Nanobody variants against a YceI-like protein

The target is a YceI-like domain-containing protein from Salinimicrobium.

Target sequence: MKKLMLIALLLLSGALVHAQNNFHEKKVTVLPTSQLSINGDTNINKFECVFDTEYLNEGKKVYYSRRDSIMKFTGAILVLNTQGFDCGNKGINQDFHDLIKSDEYPEIHLEINQVRLRTSEFGVATICITMAGKQKYYEVPINIKDGKIAEFQGELELNIKDFGLEPPKKLFGIIVVKDDIEINFDLKVKK

Starting nanobody, numbered sequentially rather than by an antibody scheme: QLQLVESGGGLVQAGGSMRLSCAASRNIDGLPMGWHRQAPGKQRELVAKIRDLLILYADSVKGRFTISRDNTKNTVYLQMNSLKVEDTAVYYCAAFIVNKRERYWGQGTQVTVSS

Computed backbone of the complex, before any changes:
């Protein structure tokens, strides 16, 4: 019984290892010509926090596999130091840091787990966002341009209450920051 | 309008040290500041960048170069130690208004490292 169970586990592991042996390794670099921003609203205006993409210009290894129209990734992660965002002035910058609890959680992570290709230029990405110590998954339509410099463009809508965060109120509640925000990205990747 | 003026460049022997300064025409508190360089026939590349406590160095200069700032003098410094011939370039001071995707550049200062 135990020897037969061990043999079955080894055979199953062999099949799983064989399937995972289709993973390919690639060193990639996110170029500083990339764009990433967080956009939101108050009851009276809009605001934009732009990330300084020069802090992303570092080569990293990404493991990927493709089966039919599905590409899976390991290590495809952007580590965003929260101090790399500029929201337009010191007051809004401080409100952003307070909102996301940047003293305790200095990084936002954006990880691409897979892309389901609809065409060679369009797909749906499964993106995990880590912010303020919580993780949430999103299905995000993306535009794709392949080449020596690949381009991935998309818009991700989220609600900050998904992360246990509350929008700040300014001037004794006269200015109310809405809890829906949009992450806009145009990532240029050298392969 | 922000103006940036580099100084401190010149000729130095390999293994030597040099300090670059960048004077800003107005208050730079909270403003990301940095140094880029451009060697002949190459693209301009980031050398070092500083915003408050967030400091970034190019891999080629880590451990040899130190960026710092003095907000009371509106000045950014680049201390360059253990200089190599491949550090030869025009060095540009830069200021970044990240939210508006704007950069301001100095006119550059030549650094030449001889063997």
């Amino acid at each position: 019984m135990k020897k037969l169970m061990l043999i079955a586990l080894l055979l199953l592991s062999g099949a799983l290892v064989h399937a995972q042996n289709n993973f390919h390794e690639k060193k990639v670099t996110v170029l500083p010509t990339s764009q990433l921003s967080i956009n939101g609203d108050t009851n009276i205006n809009k605001f934009e926090c732009v990330f300084d993409t020069e802090y992303l210009n570092e080569g990293k290894k990404v493991y990927y596999s493709r089966r039919d129209s599905i590409m899976k990734f390991t290590g495809a992660i952007l580590v965003l130091n929260t101090q790399g965002f500029d929201c337009g002035n010191k007051g809004i910058n401080q409100d952003f840091h307070d909102l996301i609890k940047s003293d305790e959680y200095p990084e936002i992570h954006l990880e691409i787990n897979q892309v389901r290709l609809r065409t060679s230029e369009f797909g749906v990405a499964t993106i995990c966002i880590t912010m303020a110590g919580k993780q949430k998954y999103y299905e995000v339509p993306i535009n794709i341009k392949d080449g020596k410099i690949a381009e991935f463009q998309g818009e991700l809508e989220l609600n900050i209450k998904d992360f246990g965060l509350e929008p700040p109120k300014k001037l004794f509640g006269i200015i109310v920051v809405k809890d829906d925000i949009e992450i806009n990205f145009d990532l240029k990747v050298k392969k | 309008q922000l103006q940036l003026v580099e100084s401190g460049g010149g000729l130095v022997q390999a293994g030597g040290s040099m300090r670059l300064s960048c004077a800003a025409s107005r208050n730079i508190d909270g403003l990301p500041m940095g140094w880029h360089r451009q060697a002949p026939g190459k693209q301009r590349e980031l050398v070092a960048k500083i915003r408050d406590l967030l400091i970034l160095y190019a891999d080629s200069v880590k451990g040899r170069f130190t960026i710092s700032r003095d907000n009371t003098k509106n000045t950014v410094y680049l201390q360059m130690n253990s200089l190599k011939v491949e550090d030869t370039a025009v060095y540009y001071c830069a200021a970044f208004i990240v939210n508006k995707r704007e950069r301001y550049w100095g006119q550059g200062t030549q650094v030449t490292v001889s063997s």

All structures and binding outcomes here are predicted by a computer model, not measured.

1. What happens with valine in place of Leu53, in the binder's CDR2? Computed binding stays about level with the starting design, which remains the reference, the design on which each variant is built and judged. Leu53 only grazes the target's Gln83, and the shorter valine has no consistent target contact. Exchanging one hydrophobic side chain for another at this peripheral position apparently matters little.

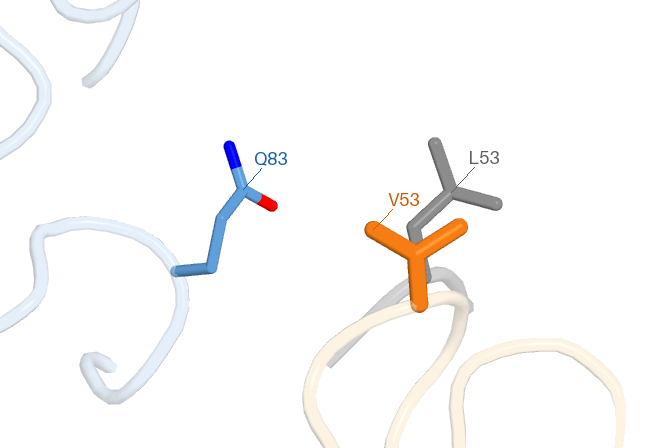
Valine in place of Leu53 near target Gln83, with the old side chain in gray, the new one in orange and the target residue in blue. Throughout, dashed lines are the polar contacts of just the one model drawn; only those that persist from model to model count as bonds in the text.

2. How does the binder fare with lysine in place of Arg103, in CDR3? The mutation is computed to be neutral, and the reference stands. Arg103 forms a salt bridge with the target's Glu54, which lysine only just reaches, while the binder's Leu56 gains contact with that glutamate. Keeping a positive charge near the acid may be enough, or the added packing may compensate.

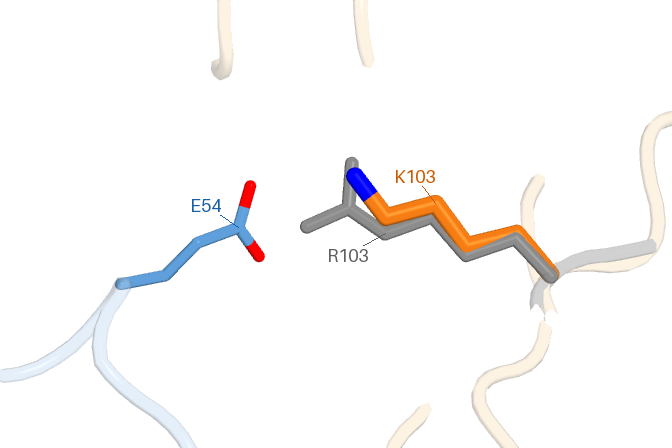
Lysine in place of Arg103, shown with target Glu54.

3. What is the effect of alanine in place of Arg101, also in CDR3? The modelled interface deteriorates, so arginine stays. Arg101 makes a salt bridge with the target's Glu48 and rests against its Val50. With alanine, the binder can no longer be placed reliably on the target. A methyl group offers neither the charge nor the reach of arginine, which plausibly explains the loss.

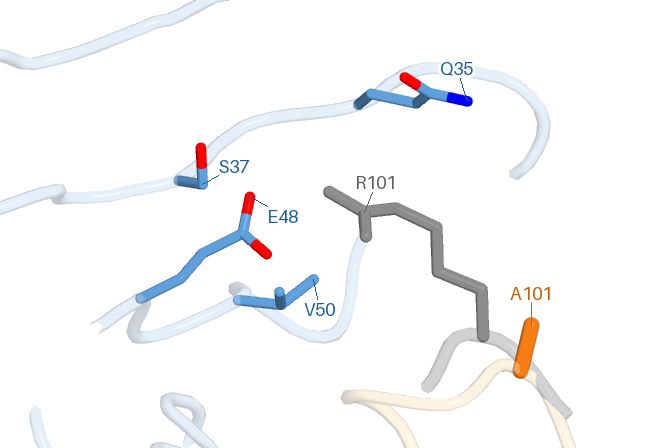
Alanine in place of Arg101, with target Gln35, Ser37, Glu48 and Val50.

4. What does tyrosine in place of Arg103 do? It is expected to hurt and is not kept. The reference pairs Arg103 with the target's Glu54, whereas this variant has no dependable bound arrangement from which to read contacts. Since lysine is tolerated, the likely problem is the loss of positive charge, though a poor fit of the rigid ring could contribute.

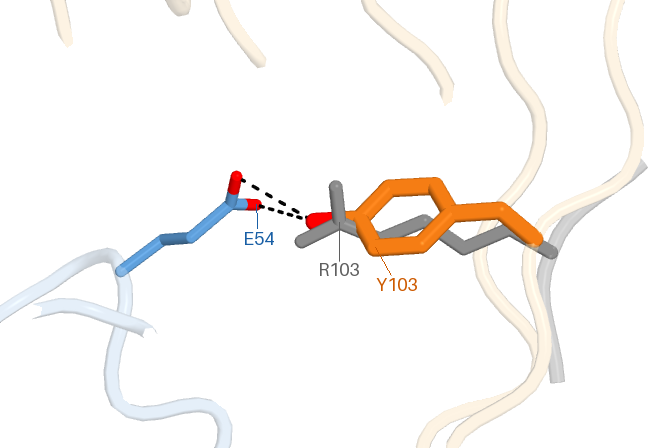
Tyrosine in place of Arg103, shown with target Glu54.

5. How does glycine in place of Asp29, in CDR1, compare with the reference? Computed binding hardly moves, and aspartate is retained. Asp29 forms a salt bridge with the target's Lys90, while glycine makes no lasting contact. This ion pair seems dispensable, perhaps because charges exposed to water often gain little by pairing with each other.

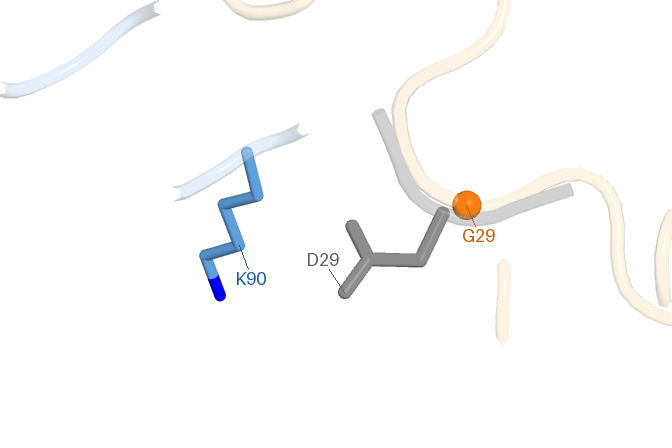
Glycine in place of Asp29, shown with target Lys90.

6. What follows from leucine in place of Arg101? This variant is expected to be a weaker binder and is set aside. Leucine could in principle cover the target's Val50 as arginine does, but it cannot form the salt bridge to Glu48, and the binder's position becomes uncertain. Hydrophobic bulk alone appears insufficient here.

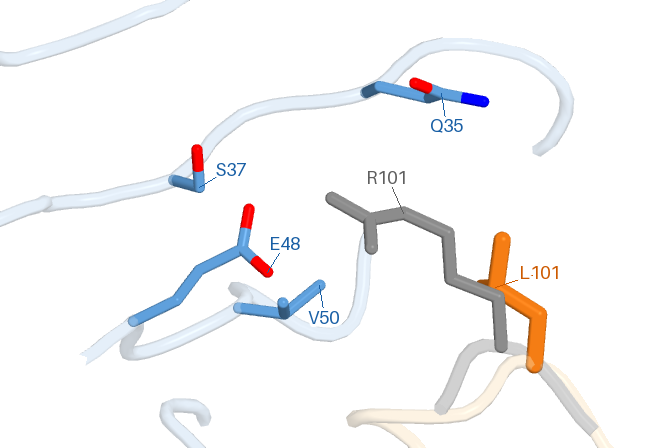
Leucine in place of Arg101, with target Gln35, Ser37, Glu48 and Val50.

7. What comes of aspartate in place of Leu53, in CDR2? Computed binding goes up, and this variant becomes the reference. Both side chains merely brush the target's Gln83, so direct contacts do not explain the gain. One possibility is that this edge position suits a polar side chain better than a hydrophobic one such as leucine or valine.

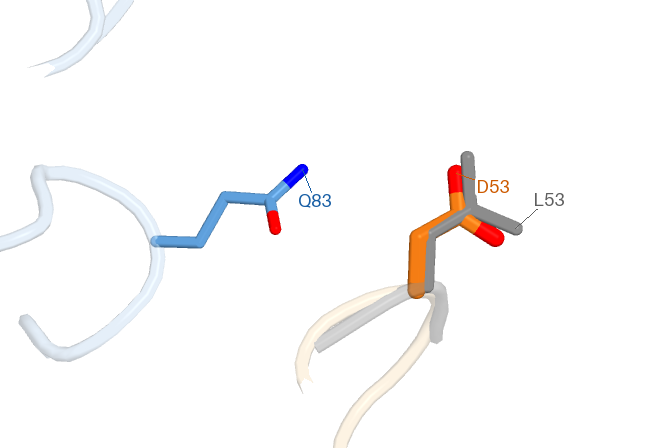
Aspartate in place of Leu53, shown with target Gln83.

8. With Asp53 now in the binder, how does leucine in place of Arg101 fare? The modelled interface deteriorates sharply, and the reference keeps arginine. Arg101 still pairs with the target's Glu48 and lies against Val50, and the leucine variant again lacks a trustworthy bound position. The gain in CDR2 evidently cannot make up for the loss of this CDR3 side chain.

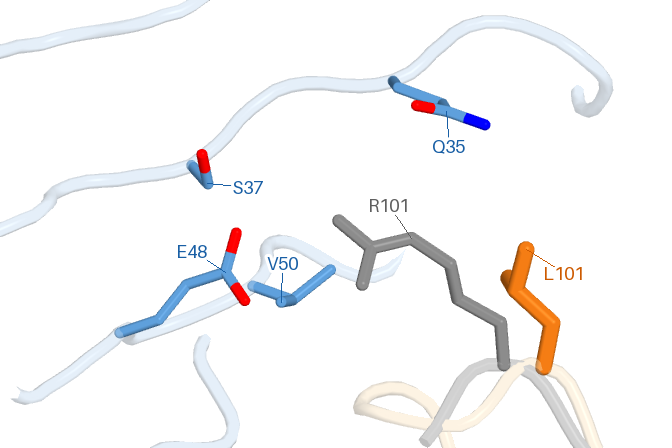
Leucine in place of Arg101 in the Asp53 binder, with target Gln35, Ser37, Glu48 and Val50.

9. What about asparagine in place of Asp53? The mutation is expected neither to help nor to hurt, so Asp53 is carried forward. Aspartate's marginal contact with the target's Gln83 gives way to no steady contact at all. Asparagine is similar in size but uncharged, which suggests that the advantage over leucine comes from polarity or shape more than from negative charge.

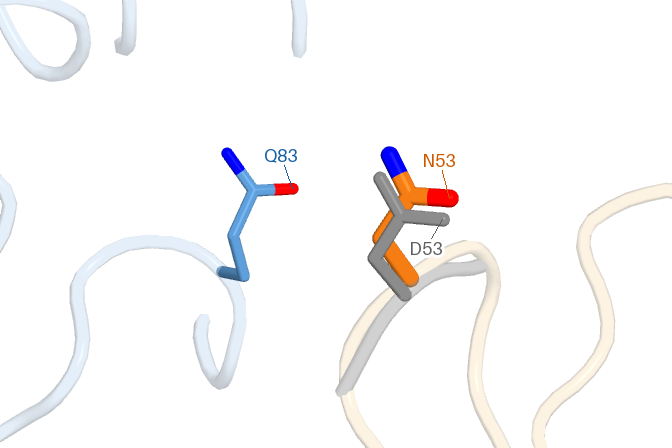
Asparagine in place of Asp53, shown with target Gln83.

10. How does alanine in place of Pro32, in CDR1, affect the complex? The modelled interface improves, and Ala32 joins Asp53 in the reference. Proline and alanine each make only glancing contact with the target's Asp52. The difference appears in CDR2, where the binder's Arg51 gains a salt bridge to the target's Asp86. Removing proline's backbone constraint may let the neighboring loops settle so that this pair can form.

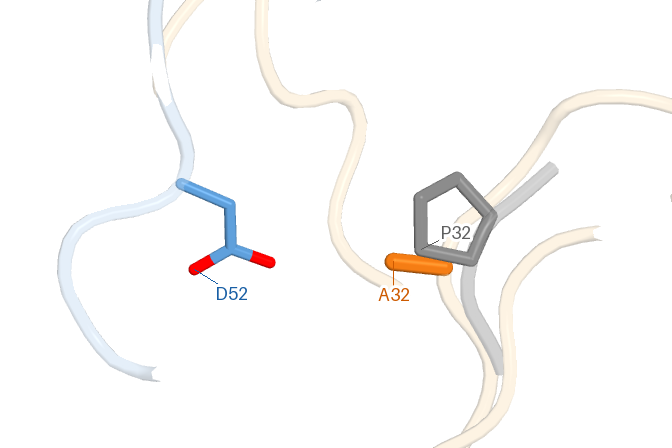
Alanine in place of Pro32, shown with target Asp52.

11. What results from threonine in place of Phe96, in CDR3? It is computed to be favorable, and the reference now carries Ala32, Asp53 and Thr96. Phe96 presses against the target's Asp52, whereas threonine has no persistent target contact. No new interaction accounts for the gain. A large nonpolar ring may be a poor neighbor for a carboxylate, crowding it or screening it from water, so losing that contact could be useful.

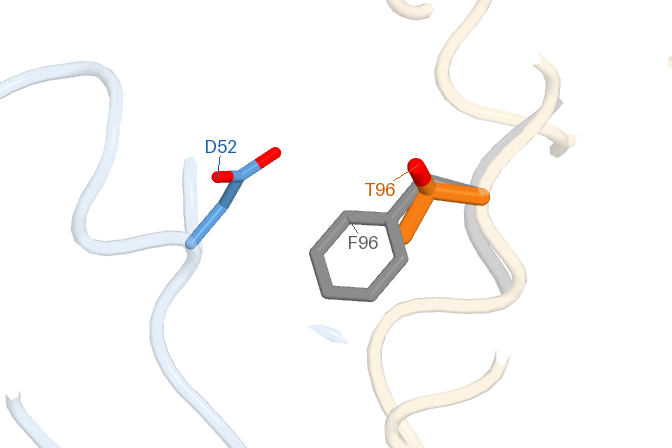
Threonine in place of Phe96, shown with target Asp52.

12. What happens with leucine in place of Val98, further along CDR3? Computed binding goes down, and valine stays. Both residues sit against the target's Val50, Asp52 and Asp86, and Leu98 adds a hydrogen bond from its backbone to Asp86. Elsewhere, the binder's Arg51 loses its hydrogen bonds to the backbone of target Gln83 and Phe85, gaining a salt bridge to Asp52 and contact with Gly84. The binder's Lys49 stops packing against target Asp52, while its Asp29 gains packing against target Lys90. The larger side chain seems to disturb the arrangement of CDR2, at a cost the new contacts do not repay.

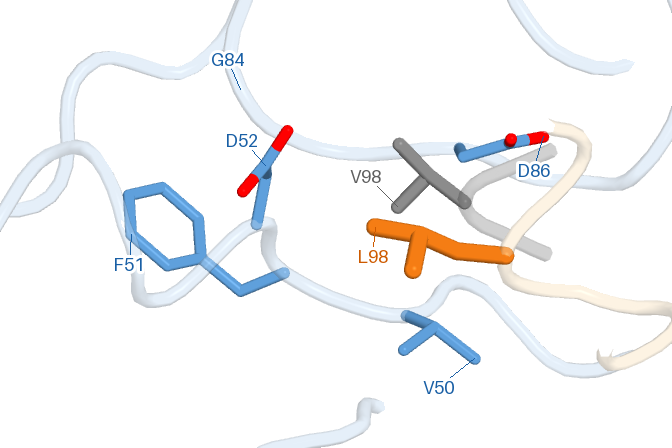
Leucine in place of Val98, with target Val50, Phe51, Asp52, Gly84 and Asp86.

13. How does serine in place of Asn99, in CDR3, compare? Computed binding is essentially unchanged, and the reference keeps asparagine. Asn99 hydrogen-bonds to the backbone of the target's Glu48 and Asp86 and nestles against Asp86 and Gly88. Serine gives up the Glu48 and Gly88 contacts but still packs against Asp86, bonding to it through both side chain and backbone. A small polar residue that holds Asp86 appears sufficient.

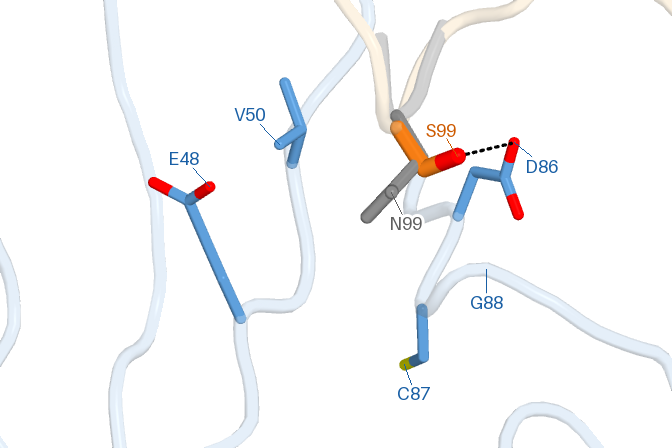
Serine in place of Asn99, with target Glu48, Val50, Asp86, Cys87 and Gly88.

14. What is the effect of tyrosine in place of Ile55, in the binder's CDR2? The modelled interface holds about steady, and isoleucine is retained. Either residue only skims the target's Tyr55, which happens to share its number. Two aromatic rings might stack, but no such packing appears, probably because this binder position is poorly placed for it.

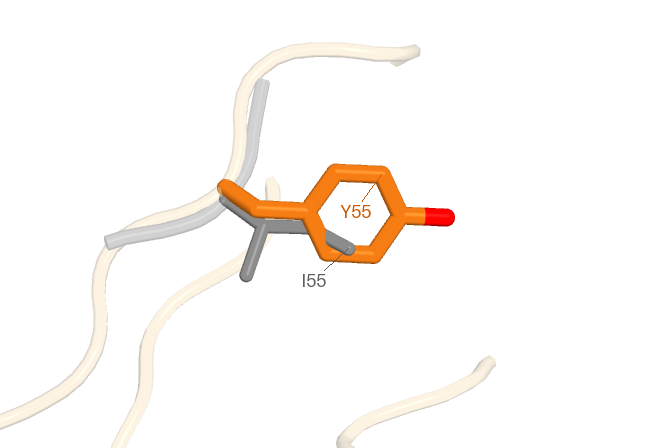
Tyrosine in place of the binder's Ile55, with no target residue near enough to draw.

15. What does tyrosine in place of Arg101 do? This variant is expected to be a much weaker binder and is dropped. In the current reference, Arg101 hydrogen-bonds to the target's Gln35 as well as pairing with Glu48 and covering Val50. With tyrosine, no convincing complex emerges. Tyrosine offers bulk and a hydrogen-bonding group but, like alanine and leucine, no positive charge, pointing to the salt bridge as the likely requirement.

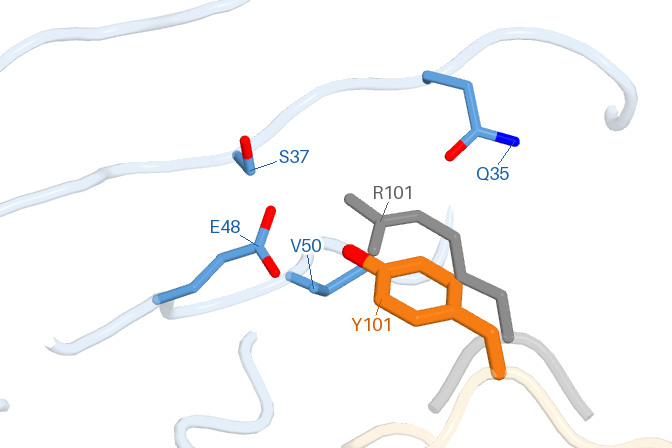
Tyrosine in place of Arg101, overlaid on the reference pose, with target Gln35, Ser37, Glu48 and Val50.

16. How does the binder respond to arginine in place of Ile55? The mutation is computed to be roughly neutral, leaving the reference as it is. Like isoleucine, arginine makes only faint contact with the target's Tyr55, and it finds no acidic partner. Adding positive charge against an acidic site seems to achieve little unless the side chain reaches a carboxylate.

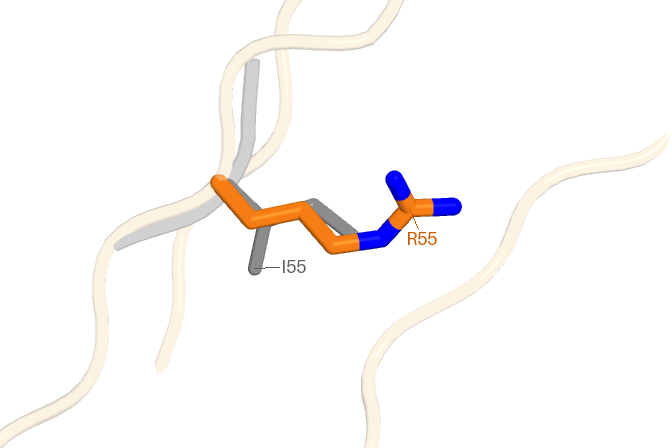
Arginine in place of Ile55, with no target residue near enough to draw.

17. With Ala32 and Thr96 present, what comes of asparagine in place of Asp53? Computed binding stays about the same, and Asp53 remains. Both residues lightly touch the target's Gln83, and the binder's Lys49 loses its packing against target Glu54 without evident cost. As before, position 53 does not appear to need a charge.

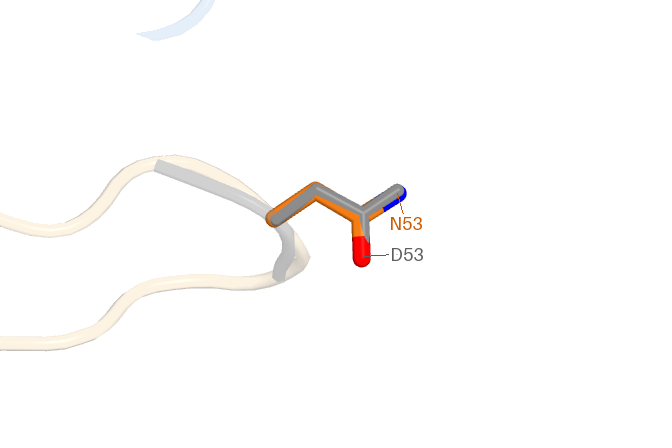
Asparagine in place of Asp53, with no target residue near enough to draw.

The best design in the series has alanine in place of Pro32, aspartate in place of Leu53 and threonine in place of Phe96. It is expected to be a far stronger binder than the starting nanobody, and its interface is predicted with confidence.

Its sequence: QLQLVESGGGLVQAGGSMRLSCAASRNIDGLAMGWHRQAPGKQRELVAKIRDDLILYADSVKGRFTISRDNTKNTVYLQMNSLKVEDTAVYYCAATIVNKRERYWGQGTQVTVSS

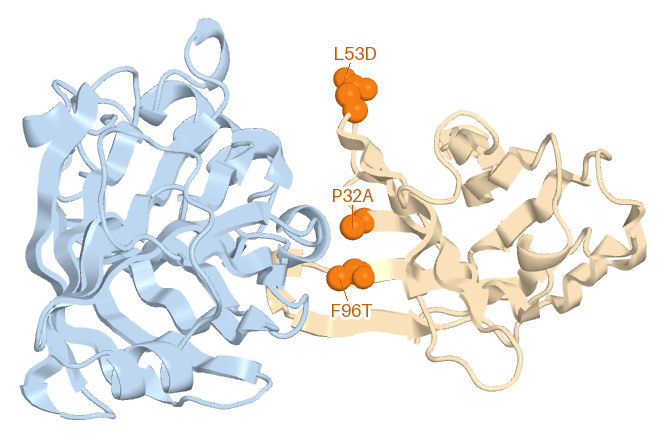
The whole final complex, with the target in pale blue, the binder in pale orange and the side chains that differ from the start as orange spheres.

The predictions favor a binder that meets this target's acidic surface with well-placed positive charges. The clearest preference is for Arg101, which engages target Glu48, Gln35 and Val50. Position 103, beside target Glu54, accepts arginine or lysine. In CDR2, Lys49 pairs with target Asp52 and Glu54, Arg51 holds target Asp86 and the backbone of Gln83 and Phe85, and Leu54 and Leu56 lie against target Tyr55. The framework's Lys62 pairs with target Glu58, although the binder's like-charged Asp59 is also nearby. None of these CDR2 and framework residues is varied, so their roles rest on modelled contacts alone.

Around target Asp86, the predictions favor compact valine at binder position 98 and a small hydrogen-bonding residue, asparagine or serine, at 99. The computed gains come from residues that end up with little or no target contact: alanine at 32, a small polar residue at 53 and threonine at 96. Binder positions 29 and 55 tolerate the substitutions tried. The choices to avoid, as modelled, are uncharged residues at 101, tyrosine at 103, extra bulk at 98, phenylalanine at 96, proline at 32 and hydrophobic side chains at 53.